Minibinder design against a DUF3828 domain-containing protein

The target was a DUF3828 domain-containing protein from Flavobacteriales.

Target sequence: MKTIILLLLGLTVLSCKTTDSKSEPSKKETIQTFEPNYQVAIQFINDYLAYSNDFKSEVGLIEWVNKRTDVTVGFKAELKRIIDEAEKNDPELGLGFDPVLDAQDNPSKFEIDNTDSEYLIVKGVKWADFKLTLKLKFEENNWLINGSGIINVPEIKRIKR

Starting binder sequence: MSRDRFLNNLILKIILKKIKKALKKVKKEVDKGDLTDEEVNKVIVEHMEKAYEEILKEFGLSPEEGEIIAFMAKKEQEKFRKEWKEKKAKQ

Here is the predicted structure of the unmutated complex.
Amino acid sequence: MKTIILLLLGLTVLSCKTTDSKSEPSKKETIQTFEPNYQVAIQFINDYLAYSNDFKSEVGLIEWVNKRTDVTVGFKAELKRIIDEAEKNDPELGLGFDPVLDAQDNPSKFEIDNTDSEYLIVKGVKWADFKLTLKLKFEENNWLINGSGIINVPEIKRIKR
Amino acid sequence: MSRDRFLNNLILKIILKKIKKALKKVKKEVDKGDLTDEEVNKVIVEHMEKAYEEILKEFGLSPEEGEIIAFMAKKEQEKFRKEWKEKKAKQ
């Protein structure tokens, strides 16, 4: 029953720490956690803004997204479904807002506002009240965009406008 | 202090469709009669001004924010006037 008593006495300072963190100190080590690559989302949405703000572009929204390598097949499919349904319901005007941005207008640039697991909230750099939810998914060893605005984002997670 | 606000590309395409629709109404009106070039121009201006004002109101735009729309409308009007002149030259 040897040095255990000495260890307890020598660690009484650590015992004071264990009042709040009896299980916490051993978890301060860096355990590698599976964390989304949120920079993929920032790059994607700012590239989208550059596309959206280019009035002279003849590239359609579906075509632009389909050429991206940083979005899931599910994202591409849901975008097409939303647009096709809107065009069926209103052949003259189609969809009355941007489904990626969930809005009729936008800032020129986004930055990170908040992160929560697979979700990212971005805000306008010079329009902080403009916020947008994106959703990430890990596929084939890559983090990809799986949702933005109304695309694959549950309504409870969307920014209310 | 003005915000960093842009109408997105999808909305600008909707606005372009509204401009083109207004010019279709002009075409129907000018095709009914033997209008002079001056009378055709008056019909164009009247319909385009009405469409422009309706678009600014619908999207809550100031005249400054509407400059891109005025540019789009001017381009579509130039195209319409060219087509009208070509039609008259074939008579």
């Amino acid at each position: 029953m040897k040095t255990i008593i000495l260890l307890l006495l020598g660690l009484t300072v650590l015992s004071c720490k264990t009042t709040d963190s009896k299980s916490e100190p051993s978890k301060k080590e860096t355990i590698q956690t599976f964390e989304p690559n949120y920079q993929v989302a920032i790059q994607f949405i700012n590239d989208y803004l550059a596309y959206s703000n280019d009035f002279k572009s003849e590239v359609g929204l579906i075509e632009w997204v389909n050429k991206r390598t940083d979005v899931t097949v599910g994202f591409k499919a849901e975008l097409k479904r939303i647009i096709d349904e809107a065009e069926k319901n209103d052949p003259e005007l189609g969809l009355g807002f941007d489904p990626v941005l969930d809005a009729q207008d936008n800032p020129s640039k986004f930055e990170i506002d908040n992160t929560d697991s697979e979700y990212l909230i971005v805000k306008g750099v010079k329009w902080a009240d403009f916020k947008l939810t994106l959703k990430l998914k890990f596929e084939e060893n890559n983090w990809l965009i799986n949702g933005s605005g109304i695309i694959n984002v549950p309504e409870i997670k969307r920014i209310k406008r | 202090m003005s915000r960093d606000r842009f109408l997105n590309n999808l909305i600008l395409k909707i606005i372009l469709k509204k401009i083109k629709k207004a010019l279709k109404k002009v075409k129907k009106e000018v095709d009914k009669g033997d209008l002079t070039d001056e009378e055709v121009n008056k019909v164009i201006v009247e319909h385009m001004e009405k469409a422009y004002e309706e678009i600014l109101k619908e999207f809550g735009l100031s005249p400054e924010e509407g400059e891109i729309i005025a540019f789009m409308a001017k381009k579509e009007q130039e195209k319409f006037r060219k087509e009208w002149k070509e039609k008259k030259a074939k008579q």

None of these binders was made or assayed, and every structure and effect on binding described here is a prediction.

The first variant carried I11S in helix 1 of the binder. The starting design could not be placed on the target with confidence, so Ile11 had no known partners. The result was a predicted gain, and the variant became the baseline. It adopted a defined pose in which Ser11 hydrogen-bonded to the backbone of target Gln104. A small polar side chain probably suits this stretch of target loop better than a branched hydrocarbon, which cannot satisfy backbone polar groups.

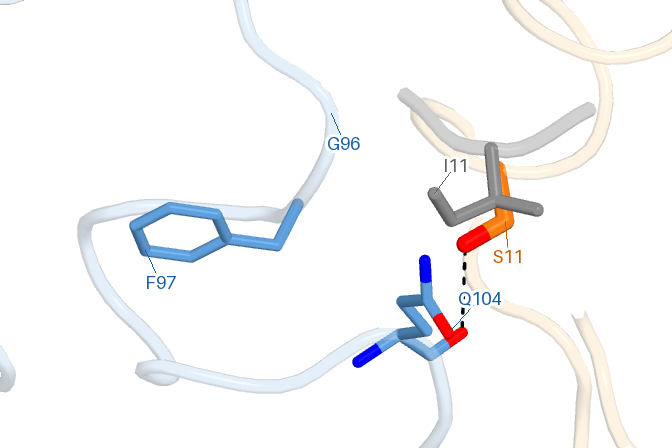
I11S near target Gly96, Phe97 and Gln104, with the old side chain in gray, the new one in orange and target residues in blue. Each close-up shows one of several predicted models, with close polar atoms joined by dashes; the text goes by what most predictions agree on, which may be fewer bonds.

F6E changed the binder's N-terminal loop, where Phe6 lay against target Ser108 and formed a backbone-to-backbone hydrogen bond with target Asn106. Predicted affinity was lower, and the variant had no reliable pose. Glutamate retains the backbone groups needed for that bond, so the likelier cause was the exchange of a nonpolar side chain for a charged one.

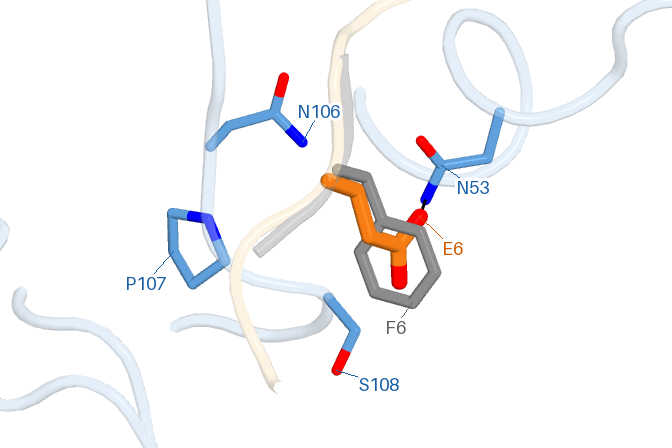
F6E with target Asn53, Asn106, Pro107 and Ser108.

L12F replaced a helix 1 leucine that rested on target Phe55. The variant underperformed in silico, and its position on the target became uncertain. Both side chains are hydrophobic, so shape may have been the issue, with a rigid ring fitting less easily against Phe55.

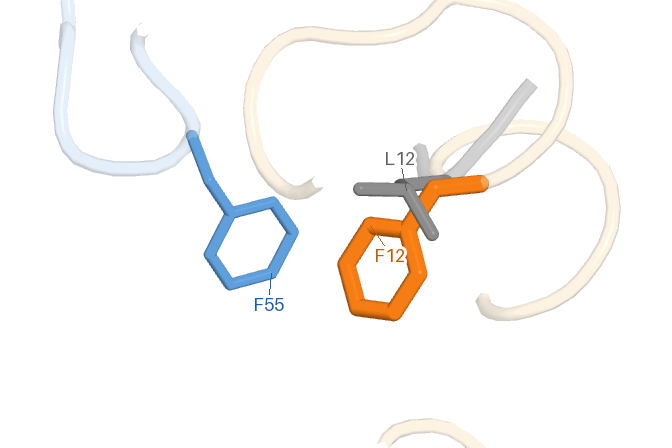
L12F beside target Phe55, with the variant overlaid on the baseline pose.

F6M returned to Phe6, with its contacts to target Asn106 and Ser108. The substitution was predicted to be tolerated, with no clear benefit, and the baseline kept phenylalanine. Met6 preserved both interactions and also touched target Asn53. Together with F6E, this suggested that the position favors a nonpolar side chain but does not need an aromatic one.

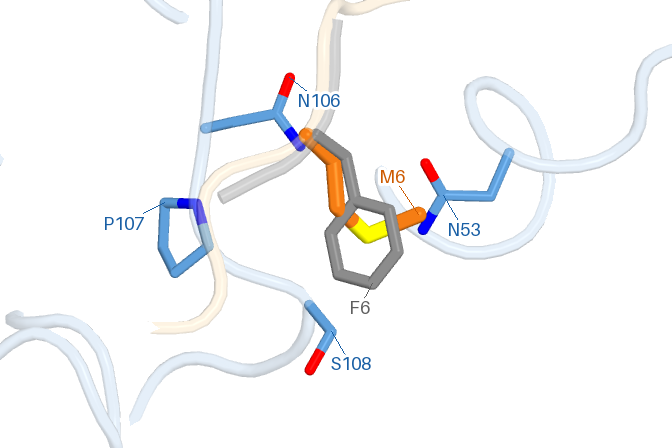
F6M with target Asn53, Asn106, Pro107 and Ser108.

D4F altered the same binder loop. Asp4 had sat against target Pro107, Ser108 and Lys126, hydrogen-bonding to both the side chain and the backbone of Ser108. A large predicted loss followed, and no dependable pose remained. Phenylalanine is much bulkier and cannot replace a carboxylate's hydrogen bonds, which probably helped anchor the loop.

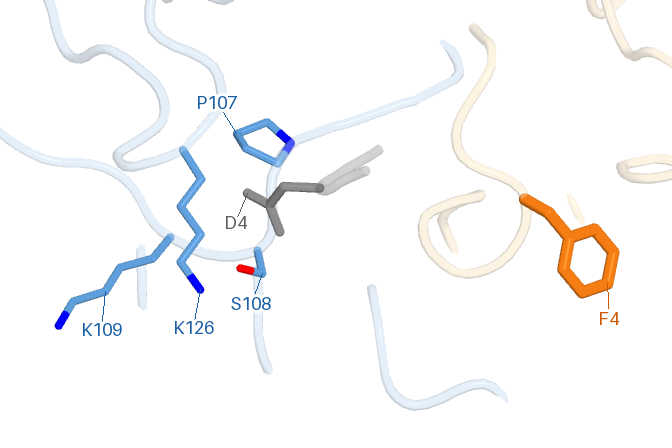
D4F with target Pro107, Ser108, Lys109 and Lys126, the variant overlaid on the baseline pose.

R5I and L7I were introduced together. Binder Arg5 had formed a salt bridge with target Asp105 and lain against target Trp127, while binder Leu7 only grazed target Gln104 and Asp105. Predicted affinity was much lower, and the binder could no longer be placed reliably. Losing the salt bridge was a plausible cause, but the effects of the two substitutions could not be separated.

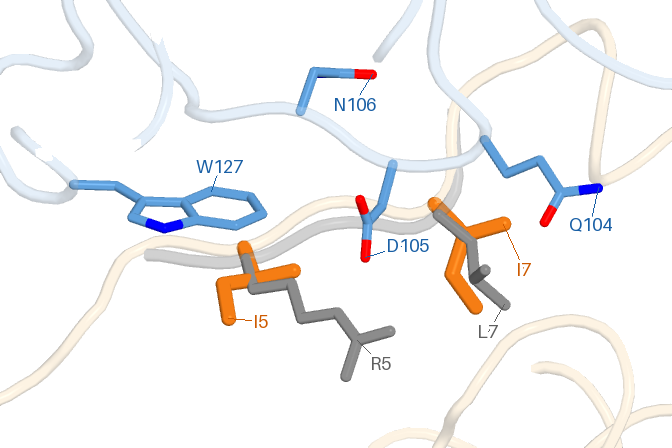
R5I and L7I with target Gln104, Asp105, Asn106 and Trp127.

K24E reversed a charge farther along helix 1, at a lysine with no consistent target contact in the baseline. It was predicted to be severely damaging and left the pose unresolved. The baseline contacts did not explain this. Target Glu92 lay nearby, however, so repulsion between the two glutamates is one possibility.

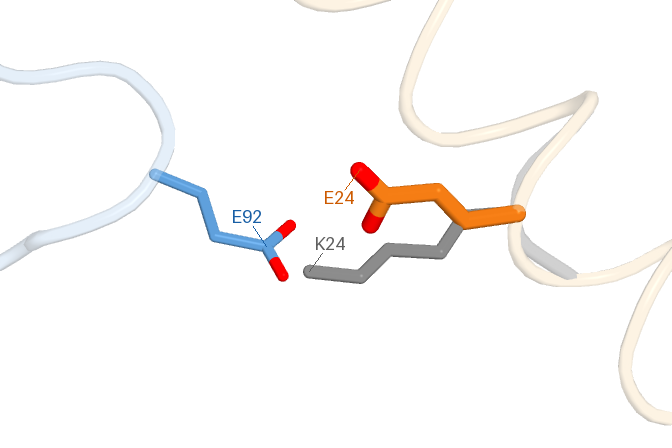
K24E near target Glu92, with the variant overlaid on the baseline pose.

Another variant combined N9Y and I14S in helix 1. Binder Asn9 had rested on target Ser52 and hydrogen-bonded to it through its own backbone, and binder Ile14 had covered target Gly96. The pair gave a predicted loss, with no trustworthy pose. Tyrosine may have crowded the area around Ser52, or serine may have left Gly96 uncovered; neither substitution was tested alone.

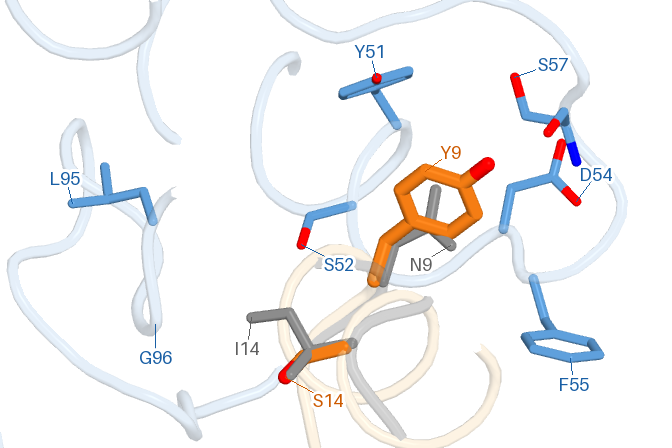
N9Y and I14S with target Tyr51, Ser52, Phe55, Leu95 and Gly96, the variant overlaid on the baseline pose.

N9K changed only Asn9, the binder residue paired with target Ser52. This variant outperformed the baseline in silico and replaced it. Lys9 kept a backbone hydrogen bond to Ser52, lay along target Tyr51 and Ser52, and hydrogen-bonded to the backbones of target Asp54 and Ser57. Its length and flexibility probably allowed the amino group to reach carbonyls that asparagine could not.

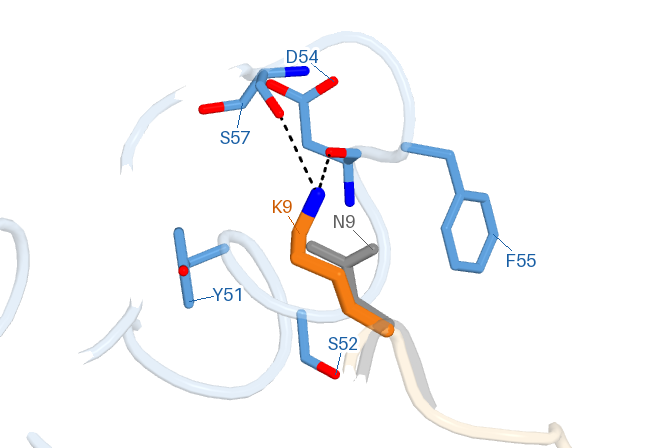
N9K with target Tyr51, Ser52, Asp54, Phe55 and Ser57.

I14Y substituted the binder isoleucine that sat over target Gly96. It was predicted to be advantageous and was carried forward. Tyr14 retained the Gly96 contact and extended to target Leu93 and Leu95. Because glycine has no side chain, it leaves room for a flat ring to lie on the backbone, and the wider coverage of this loop likely accounted for the predicted gain.

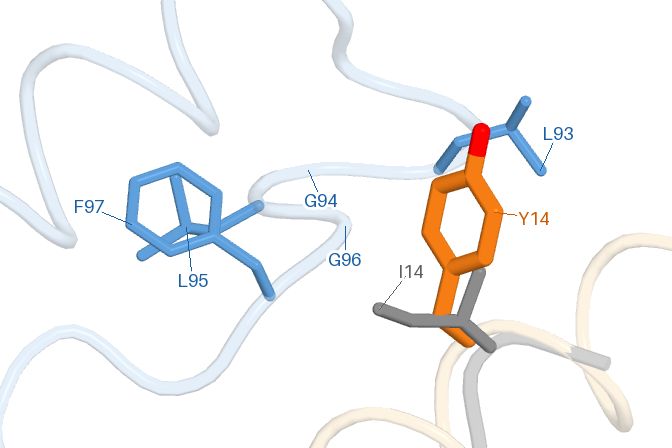
I14Y with target Leu93, Gly94, Leu95, Gly96 and Phe97.

Y14F was then paired with K17R. Binder Tyr14 had covered target Leu93, Leu95 and Gly96, and binder Lys17 had leaned on Leu93. Predicted affinity fell, and the baseline was unchanged. Phe14 kept the same partners, while Arg17 formed a salt bridge with target Glu87, hydrogen-bonded to the Leu93 backbone and touched Glu92 and Leu93. These contacts offered no explanation for the decline. The tyrosine hydroxyl may have mattered, but this variant could not establish that.

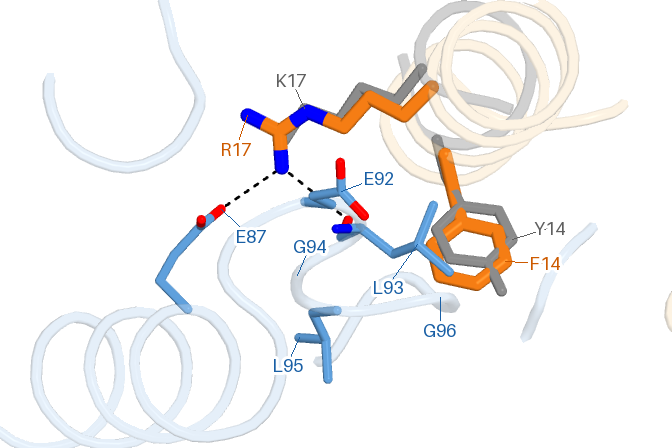
Y14F and K17R with target Glu87, Glu92, Leu93, Leu95 and Gly96.

I68W lay in helix 3 of the binder, where Ile68 had no persistent contact with the target. Predicted affinity was essentially unchanged, and the substitution was not kept. Trp68 found no stable partner either, so the extra bulk apparently added nothing to the interface.

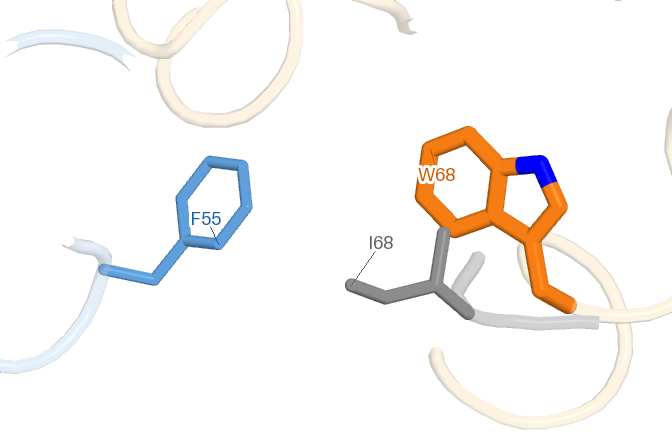
I68W with target Phe55.

L7A shortened the binder loop leucine that only brushed target Gln104 and Asp105. The outcome was a large predicted loss. Ala7 still made marginal contact with those residues and with target Phe55, so the interface contacts did not account for it. Leucine may help hold the binder's loop in shape, which would also mean that L7I could have contributed to the predicted loss seen with R5I.

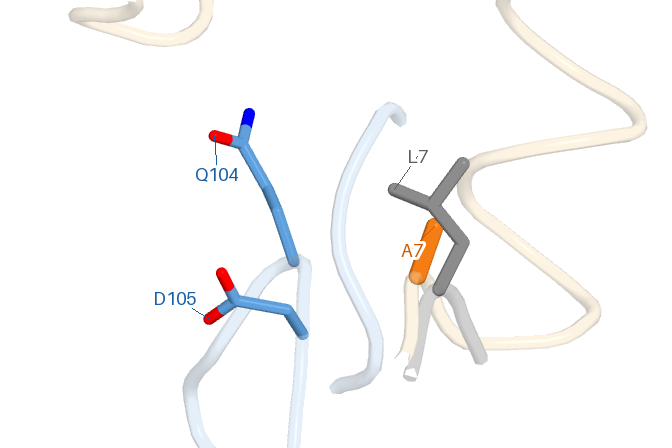
L7A with target Gln104 and Asp105.

S2P was combined with K17R. Binder Ser2, in the N-terminal loop, had no regular target contact, and binder Lys17 rested on target Leu93. The pair gave a predicted gain, and both substitutions entered the baseline. Pro2 settled against target Trp127. Arg17 stayed on Leu93 and again formed the Glu87 salt bridge and the hydrogen bond to the Leu93 backbone. Proline rings pack well on aromatic faces, and arginine can engage an acid and a carbonyl at once, so either could have helped. Neither was isolated, although the result made Y14F the likelier source of the predicted loss in the earlier K17R pairing.

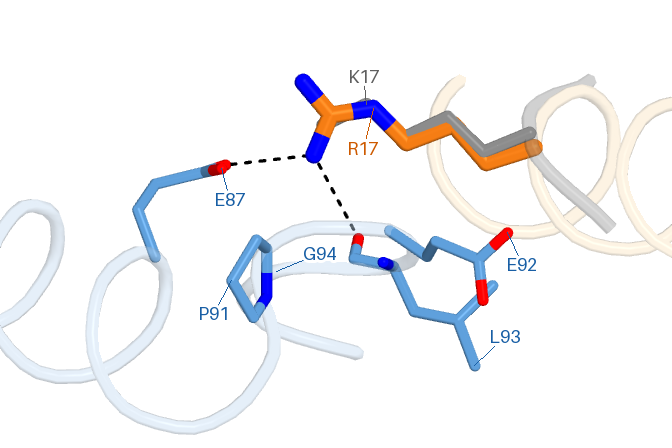
K17R with target Glu87, Pro91, Glu92, Leu93 and Gly94.

R5P replaced the binder arginine that paired with target Asp105 and lay on target Trp127. The variant underperformed in silico by a wide margin. Pro5 made only glancing contact with target Asp105, Asn106 and Trp127. Binder Arg3 took over the salt bridge and the Trp127 contact, and binder Phe6 reached target Asn53, but these changes did not compensate. Both variants lacking Arg5 fared much worse, suggesting that a long basic side chain is needed at this exact position, although proline may also have distorted the loop.

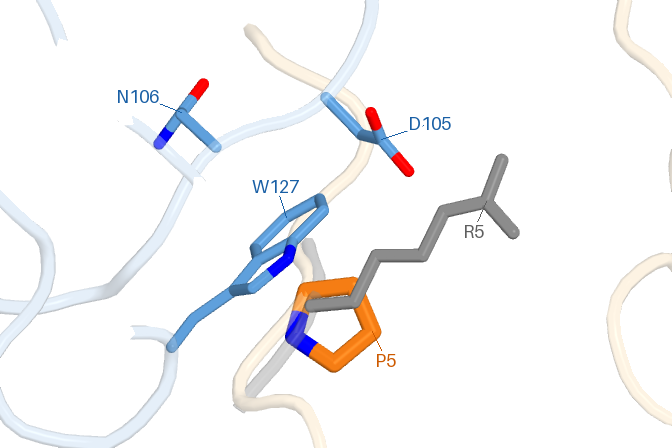
R5P with target Asp105, Asn106 and Trp127.

D37A removed a charge from helix 2 of the binder, at a residue with no lasting target contact. The substitution was predicted to be neutral and was not adopted. Ala37 made no contact either, as expected for a site away from the interface.

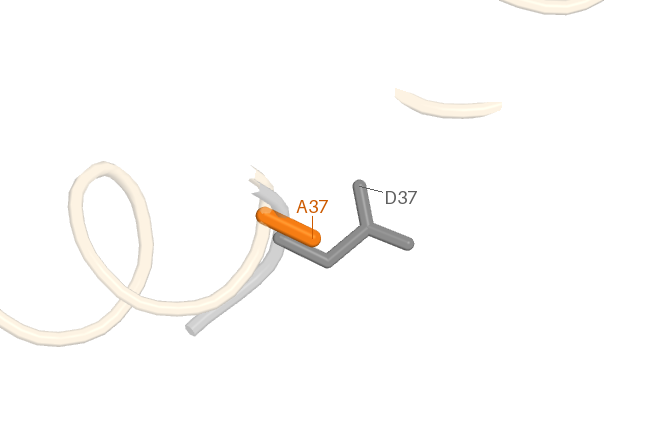
D37A, with no target residue close enough to be drawn.

L10A trimmed a helix 1 leucine that lay against target Leu95, Phe97 and Asp98. It was predicted to be damaging, and leucine was retained. Ala10 still touched Phe97 and Asp98 but no longer reached Leu95. A new hydrogen bond between binder Asn8 and target Asn106 apparently did not offset the reduced hydrophobic packing.

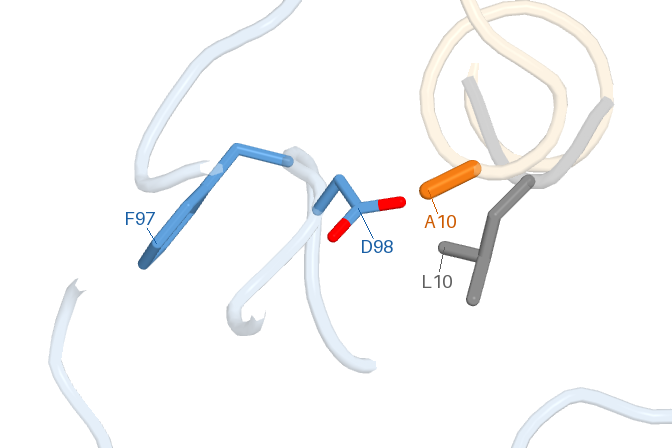
L10A with target Phe97 and Asp98, the earlier binder overlaid on the variant's pose.

The best design overall carried S2P, N9K, I11S, I14Y and K17R. Its predicted affinity was far higher than that of the starting design, and its interface was modelled with confidence.

Final binder sequence: MPRDRFLNKLSLKYILRKIKKALKKVKKEVDKGDLTDEEVNKVIVEHMEKAYEEILKEFGLSPEEGEIIAFMAKKEQEKFRKEWKEKKAKQ

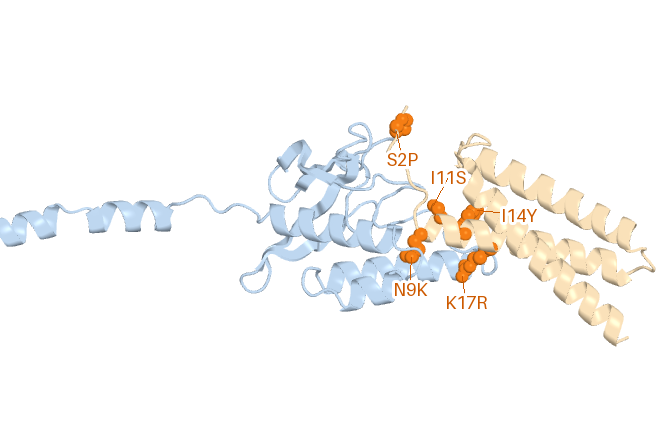
The whole final complex, with the target in pale blue, the binder in pale orange and the side chains that differ from the start as orange spheres.

The predictions favored a binder that engages this target's loops mainly through its own N-terminal loop and helix 1. In the binder's loop, they favored a small acidic hydrogen-bond acceptor at position 4 for target Ser108, arginine at 5 for target Asp105 and Trp127, phenylalanine or methionine at 6, and leucine at 7 despite its slight contact. Pro2 added packing on Trp127, and binder Asn8, which was never varied, hydrogen-bonded to the backbones of target Ala103 and Gln104.

In helix 1, the preferred residues were lysine at 9 and serine at 11, both bonding to target backbone, along with leucine at 10 for target Leu95 and Phe97, leucine at 12 for target Phe55, and tyrosine at 14 over target Leu93, Leu95 and Gly96. Farther along the helix, the models supported basic side chains. In the final complex, binder Arg17 paired with target Glu87, Lys18 rested on target Leu93, and Lys21 and Lys24 both formed salt bridges with target Glu92.

The predictions argued against replacing binder Asp4 with a bulky hydrophobe, removing Arg5, placing acids at positions 6 or 24, cutting Leu7 or Leu10 back to alanine, and putting phenylalanine at position 12. The substitutions at positions 37 and 68, which made no stable contact with the target, brought no predicted benefit.